Substitutions in a minibinder against the iron-binding protein IscA

The target was the iron-binding protein IscA from Pseudomonadota: MGSITITESAAKHVAAQLAGRGKGLGIRLGVTTSGCSGMAYVLEFVDEPAPEDEVFENHGVKVFIDPKSLVYLDGTELDFVREGLNEGLQFRNPNVSAECGCGESFTV

The starting design was an 80-residue minibinder: ESIYIFLSPKLRRKFAKEIIKETGSKRKARFGANLPNYLFMMSRKEVIKKAKKYGLTEKDVDELKEMYKEFVERIKEENQ

Co-folded model of the target and the binder:
């Protein structure tokens, strides 16, 4: 069983987007690329539930996780920050941090 | 429209460097590195208004969006 969290700050921005859309159950997170060079994350608004998705809820926002992506995203915290070029949503993924060394293979 | 792709900090820096290399513009790089978040948070009209404050045009925004799509595709191919 993995855990995905979203901070209050990030949840506020996601909730605002859902309210502006006028519909949606929450967001779905996935990974489209991964490896030592870094990771590309996919965020999709969810209008209809998928029976296979894992669901996590923090601060009133549901986060759905594509099962194939849960392996890469386990332990990830979605935050909203303003730091230099990193203005907006930030994926704090411990699996990527653990792999910043010189050679490592990804594991979960 | 309904799907947004975000880069880890390492890839964001790599994309920013690519923009500088291709365009010679640090201003485009700073805007472009954050473009995925702007697209997530804002309408197209709002994104273009923000770009104009950086001295960029609507055409520059469209160019940066295309560069981002191509960058993501290359990274996906490189991770095979």

All structures, and all judgments of whether a substitution helped, hurt or made no difference, were computed rather than measured.

Trial 1 made F6A in the binder's strand, where F6 paired its backbone with target Y41 and rested against target L43, L89 and F91. Predicted affinity fell sharply. No reliable bound arrangement emerged, probably because alanine was too small to cover this hydrophobic patch.

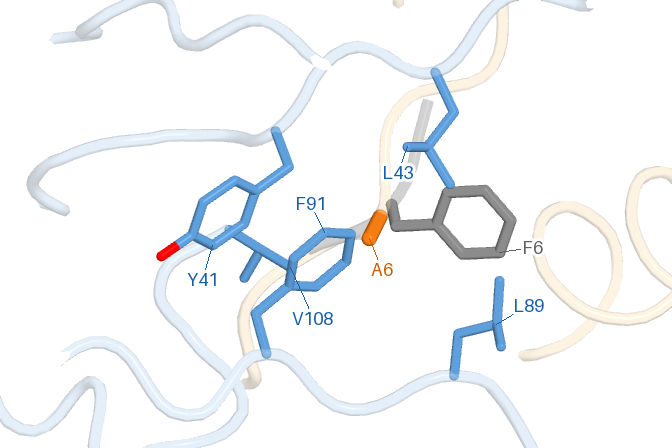
F6A with target Y41, L43, L89 and F91, showing the old side chain in gray, the new one in orange and target residues in blue. Each close-up shows one of several predicted models, with close polar atoms joined by dashes; the text goes by what most predictions agree on, which may be fewer bonds.

Trial 2 tested L7W at a strand position that only grazed target M39 and A40. The design ranked far worse. Tryptophan merely brushed target A40, while binder S2 and S8 lost hydrogen bonds to target F45 and M39. The bulky ring may have disturbed both ends of the strand.

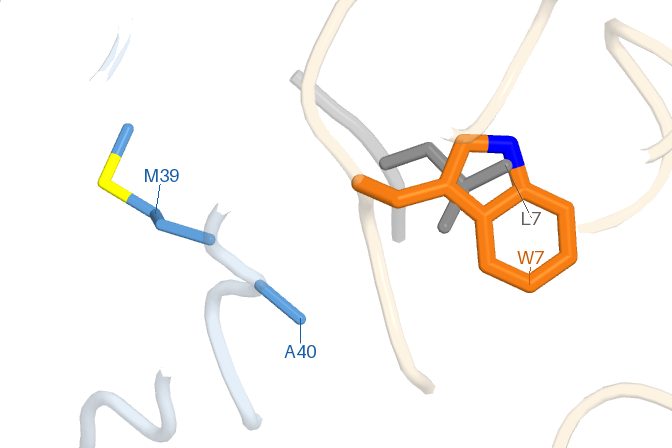
L7W beside target M39 and A40.

In trial 3, R30F replaced a second-helix arginine lying against target L85. The substitution was predicted to be tolerated, without a gain. Phenylalanine met the same leucine, suggesting that this contact did not depend on charge.

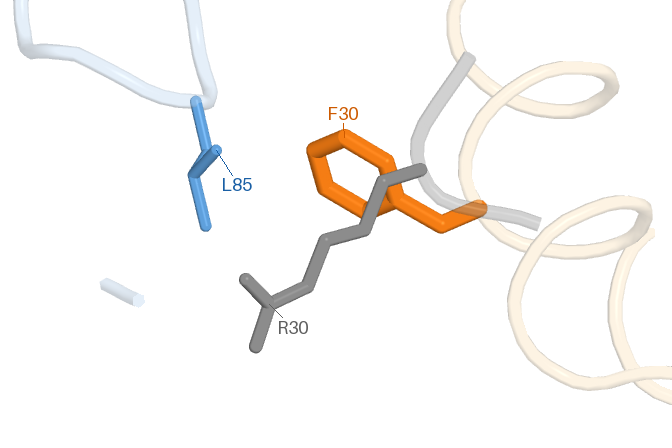
R30F beside target L85.

Trial 4, N79Q, lengthened a fourth-helix side chain that hydrogen-bonded to the backbone of target S34. Predicted affinity held about steady. Glutamine gave up that bond and leaned on target T33, apparently an even trade.

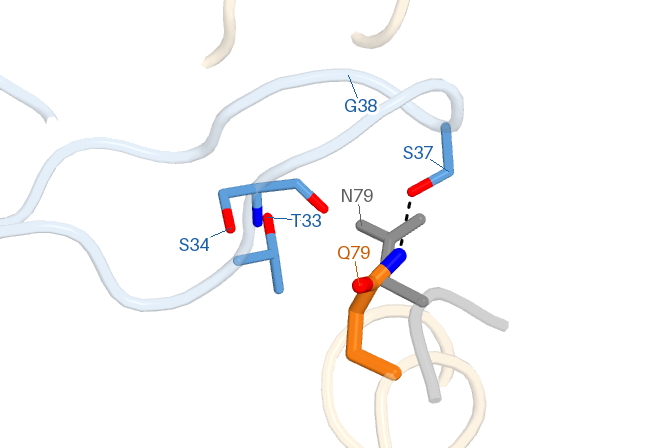
N79Q with target T33, S34, S37 and G38.

Trial 5 combined S8L+R12N. Binder S8, in the loop after the strand, lay against target M39 and hydrogen-bonded to its backbone, while first-helix R12 skimmed target N86. The pair was predicted to be very damaging, and the complex could not be modelled with confidence. Loss of the serine hydroxyl was a plausible cause, though neither substitution was tested alone.

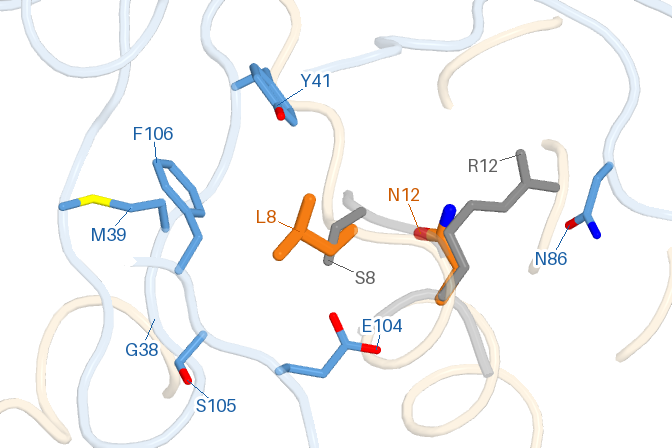
S8L+R12N with target G38, M39, Y41 and N86.

Trial 6 introduced S2D+R12K+K14R. Binder S2, just before the strand, paired its backbone with target F45; in the first helix, R12 grazed target N86 and K14 had no steady partner. The design ranked about the same. D2 kept the pairing and formed a salt bridge with target R21, K12 bonded to the backbone of target L85, and binder K50 gained a salt bridge with target E87. Repulsion between D2 and nearby target D47 may have offset these gains.

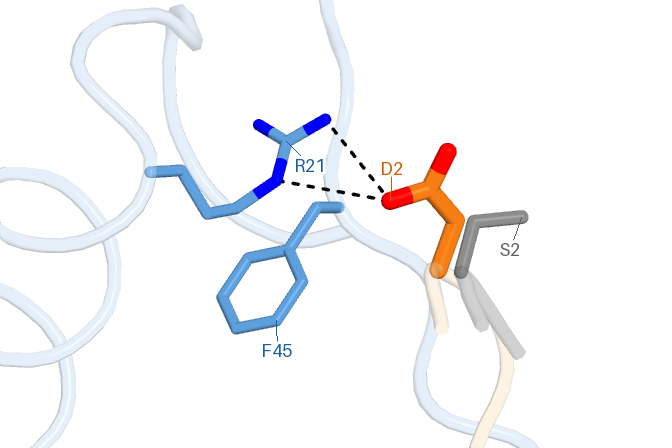
S2D with target R21 and F45.

Trial 7 made K10W+Y38N+F40M. First-helix K10 bonded to the backbone of target C36 and touched target S37. In the second helix, Y38 had no lasting contact, whereas F40 sat against target Q17, L43, F45 and L89. Predicted affinity decreased steeply, with no dependable placement of the binder. Losing either the lysine's bond or the phenylalanine's packing could have been responsible.

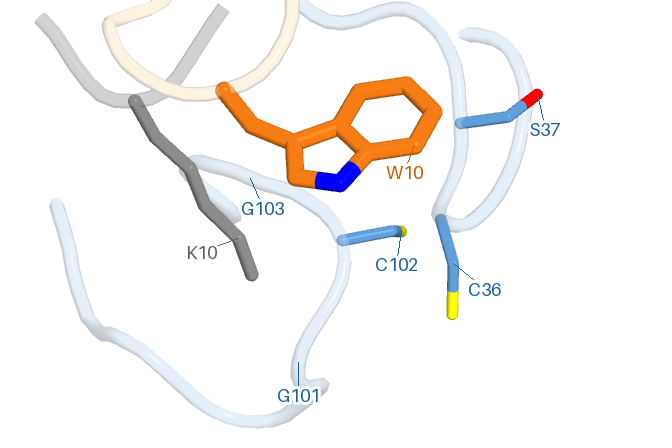
K10W with target C36, S37 and G101 to G103.

Trial 8 tested N37K in the second helix, where asparagine lay against target G88 and hydrogen-bonded to the backbone of target L89. This ranked far worse. Lysine still touched G88 and reached target V108 but lacked the bond, and binder K10 and L11 lost contacts with target C36 and S37. A short amide probably suited this close approach to the backbone better than a long, charged chain.

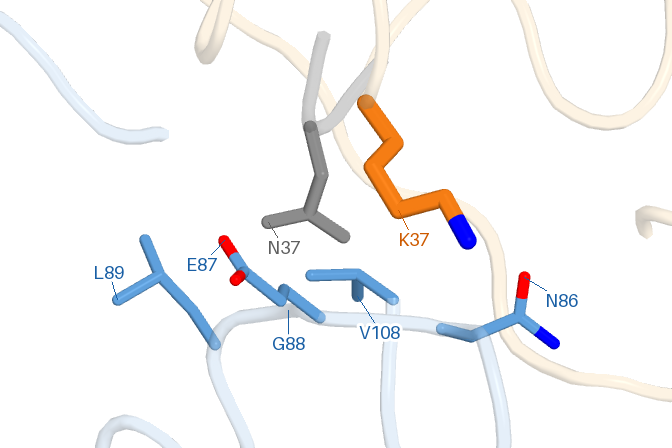
N37K with target G88, L89 and V108.

Trial 9 brought together I3V+R12K+Y38H. Strand residue I3 rested on target E44, binder R12 brushed target N86, and binder Y38 had no steady partner. Predicted affinity rose, and this design replaced the starting one as the current lead. V3 still met E44, neither K12 nor H38 held a target contact, and binder N79 gained a hydrogen bond to target T33. The contacts did not reveal which substitution mattered.

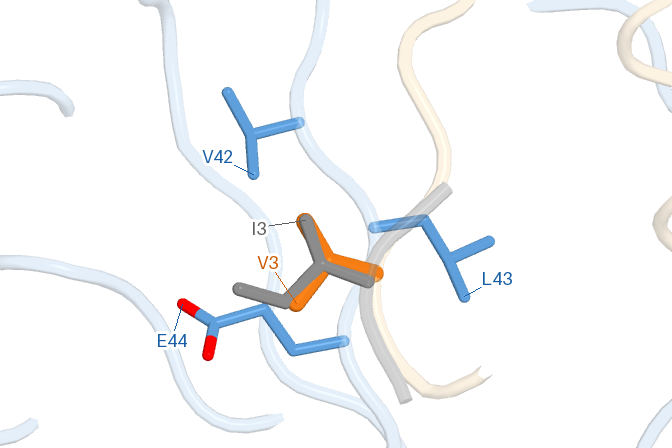
I3V with target V42, L43 and E44.

In trial 10, H38L changed the newly introduced histidine, which made no consistent contact with IscA. Predicted affinity decreased. Leucine made none either; binder N34 gained contacts with target L85 and N86, while binder I75 left target T33. Histidine was thus preferred to leucine, for reasons the contacts left unclear.

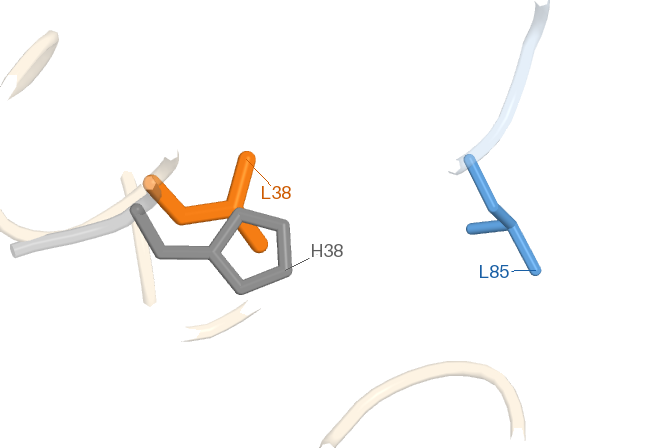
H38L with target L85.

Trial 11 paired F6Y+N37I, altering the binder ring on target L43, L89 and F91 and the binder amide bonded to target L89. The combination was predicted to be severely damaging and gave no trustworthy bound model. Burying a hydroxyl among hydrophobic residues may have been costly, as may removing the amide's bond.

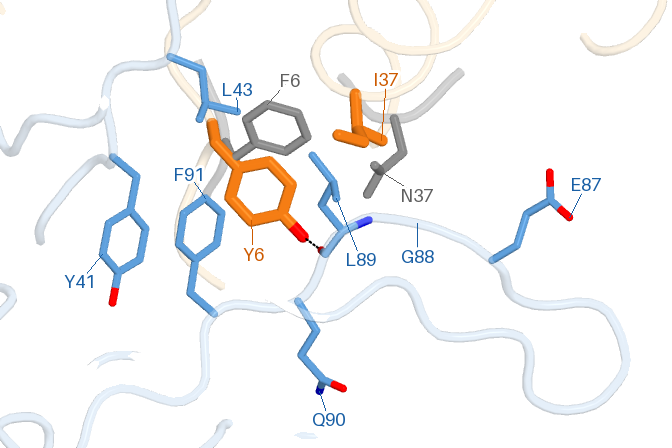
F6Y+N37I with target Y41, L43, G88, L89 and F91.

Trial 12 made S2I+Y4V+H38N. Binder S2 and Y4 paired their backbones with target F45 and L43, respectively, and the Y4 ring lay on F45; binder H38 had no steady partner. Predicted affinity fell far below that of the current lead. I2 lost its backbone bond, and V4 kept its own but no longer reached F45. The start of the strand had probably loosened, although N38, also without a partner, could have contributed.

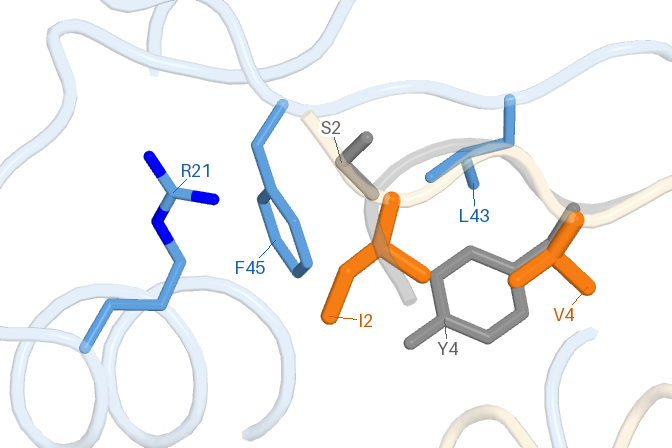
S2I+Y4V with target R21, L43 and F45.

Trial 13, S2E+H38Y, again changed the serine paired with target F45 and the unengaged histidine. The design ranked worse. E2 formed a salt bridge with target R21 but lost the backbone bond, Y38 only grazed target E87, and binder M41 exchanged target H13 for G88. The charge pair may have been poor compensation for strand pairing, or losing the histidine may have mattered.

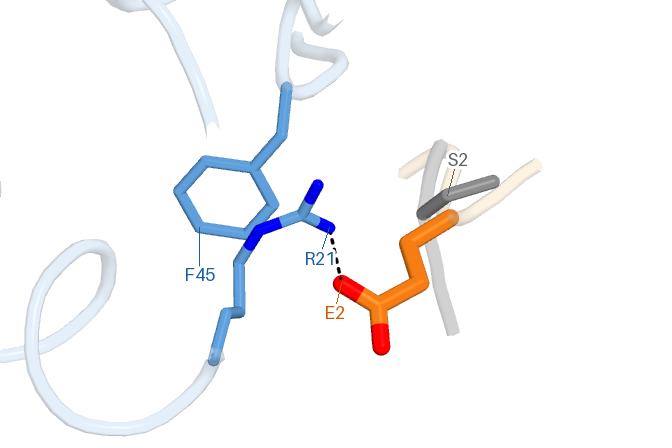
S2E with target R21 and F45.

Trial 14 combined Y4F+M41F. Strand residue Y4 lay on target F45, and second-helix M41 touched target H13 and F80. Predicted affinity increased, and both substitutions entered the current lead. F4 preserved the tyrosine's contacts, F41 added target Q17, G88 and L89, and binder F6 gained packing against target Y41. Fuller occupation of the pocket by F41 was a likely explanation, though its effect was not separated from that of Y4F.

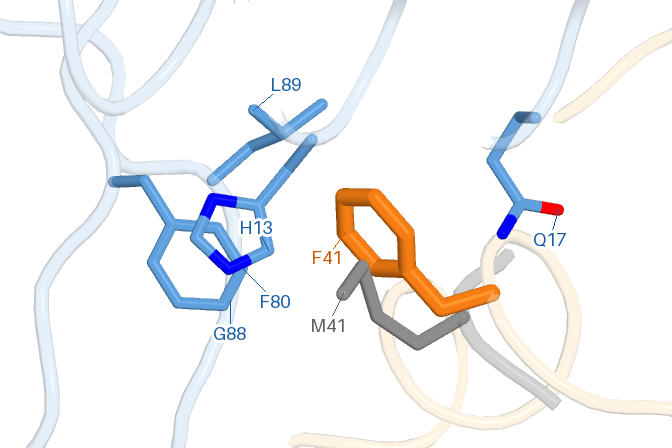
M41F with target H13, Q17, F80, G88 and L89.

Trial 15 tested F6W+P9Y. Binder F6 now contacted target Y41, L43, L89 and F91, while first-helix P9 had no regular partner. The pair was predicted to be tolerated but did not displace the current lead. Tryptophan kept the same contacts, Y9 found none, and binder N79 lost its bond to target T33. The patch seemed to have room for a larger ring, with no evident benefit.

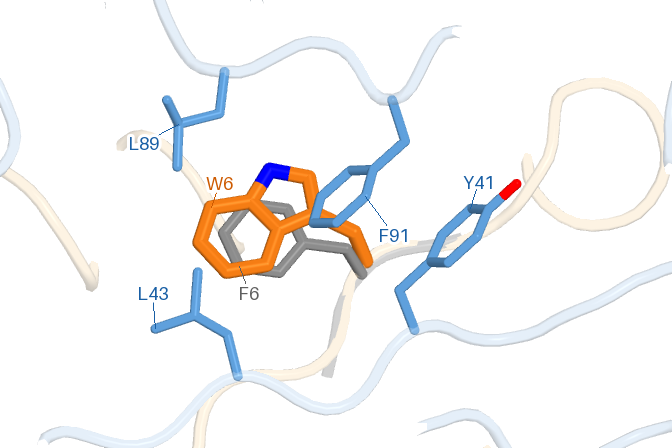
F6W with target Y41, L43, L89 and F91.

In trial 16, V3R replaced the strand valine resting on target E44. This was predicted to be advantageous and was carried into the current lead. Arginine lay along target V42 and E44 and formed a salt bridge with the glutamate, while the binder's fourth helix gained contacts with target S34 and S37. Its length and complementary charge probably explained the improvement.

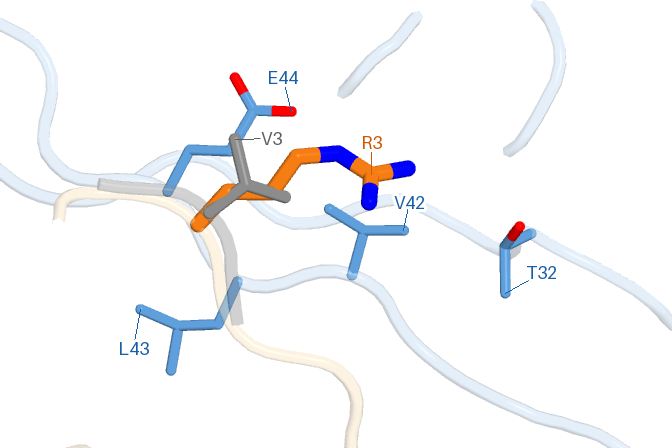
V3R with target T32, V42, L43 and E44.

Trial 17 made L11Q+N34Y+F41Y. First-helix L11 covered target S37, G38 and M39; second-helix N34 touched target N86 and bonded to the backbone of target E87; and binder F41 occupied the pocket by target F80. Predicted affinity fell steeply. Q11 shifted to target A40, Y34 lost the backbone bond, and binder S8 lost its hydrogen bonds to target M39. Binder Y41 bonded to the backbone of target L89 but left target Q17. A polar residue at position 11 may have unseated the neighboring loop, though any of the three could have contributed.

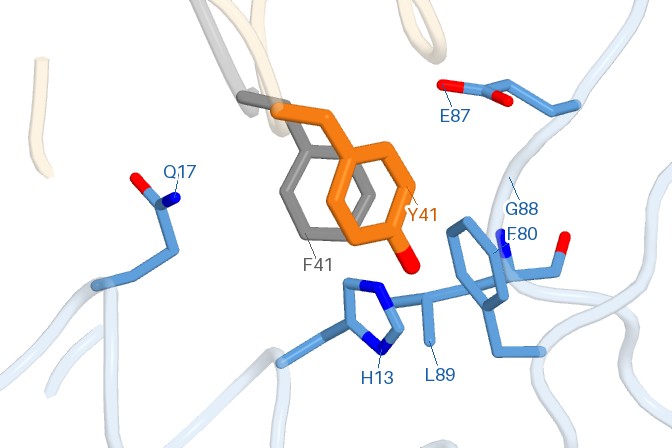
F41Y with target H13, Q17, F80, G88 and L89.

Trial 18 introduced I5Y+R30Y+F41Y. Strand residue I5 lightly touched target T32 and A40 to V42, binder R30 grazed target N86, and binder F41 sat in its pocket. The design ranked far worse. Y5 met target V42 and Y30 met target L85, while binder Y41 hydrogen-bonded to target E87 and left target H13, Q17 and L89. Binder N34 and N37 both lost their bonds to the target backbone. The hydroxyl at position 41 may have drawn the ring toward polar partners, but F41Y was never tested alone.

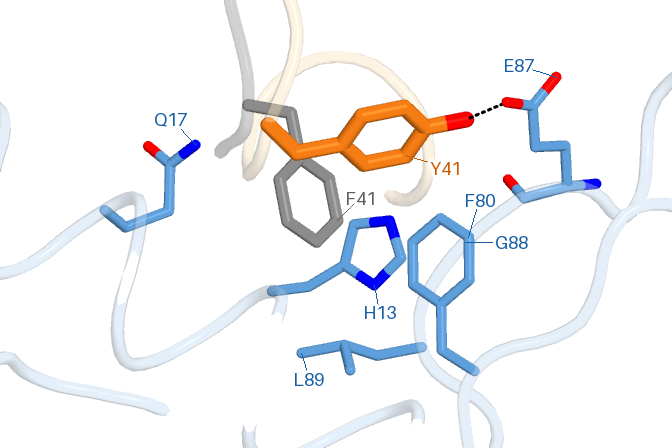
F41Y with target H13, Q17, F80, E87 and L89.

The best design came from trial 16. It carried I3R+Y4F+R12K+Y38H+M41F, ranked far better than the start and had a confidently predicted interface.

Its sequence was: ESRFIFLSPKLKRKFAKEIIKETGSKRKARFGANLPNHLFFMSRKEVIKKAKKYGLTEKDVDELKEMYKEFVERIKEENQ

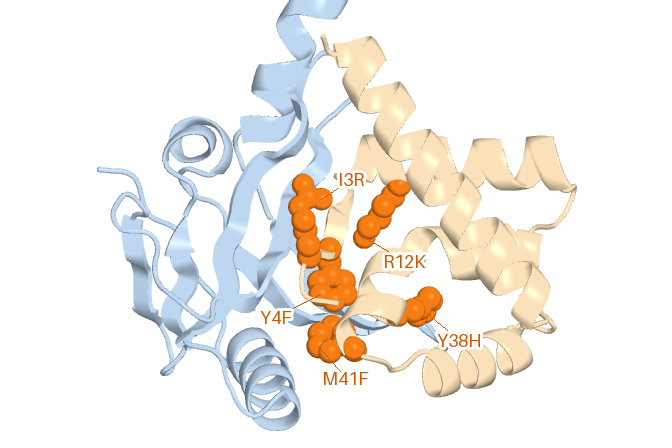
The final complex, with the target in pale blue, the binder in pale orange and side chains that differ from the start as orange spheres.

The predictions favored a binder whose positions 2, 4, 6 and 8 paired backbones with target F45, L43, Y41 and M39. Along that stretch they favored serine at 2 and 8, arginine at 3 opposite target E44, an aromatic ring at 4, and phenylalanine or tryptophan at 6 over target L43, L89 and F91. In the binder's helices, phenylalanines at 40 and 41 extended the hydrophobic contact, and asparagines at 34 and 37 bonded to the backbone of target E87 and L89. Binder K10, L11 and the fourth helix held the target segment from T32 to M39. Histidine was favored at binder position 38 despite having no steady contact.

The clearest things to avoid in the binder were alanine at 6, tryptophan at 7, lysine at 37 and, less severely, leucine at 38. Combined substitutions also cast doubt on valine at 4, leucine at 8, glutamine at 11 and tyrosine at 6 or 41. New contacts did not raise predicted affinity when they came at the expense of hydrogen bonds to the target's backbone.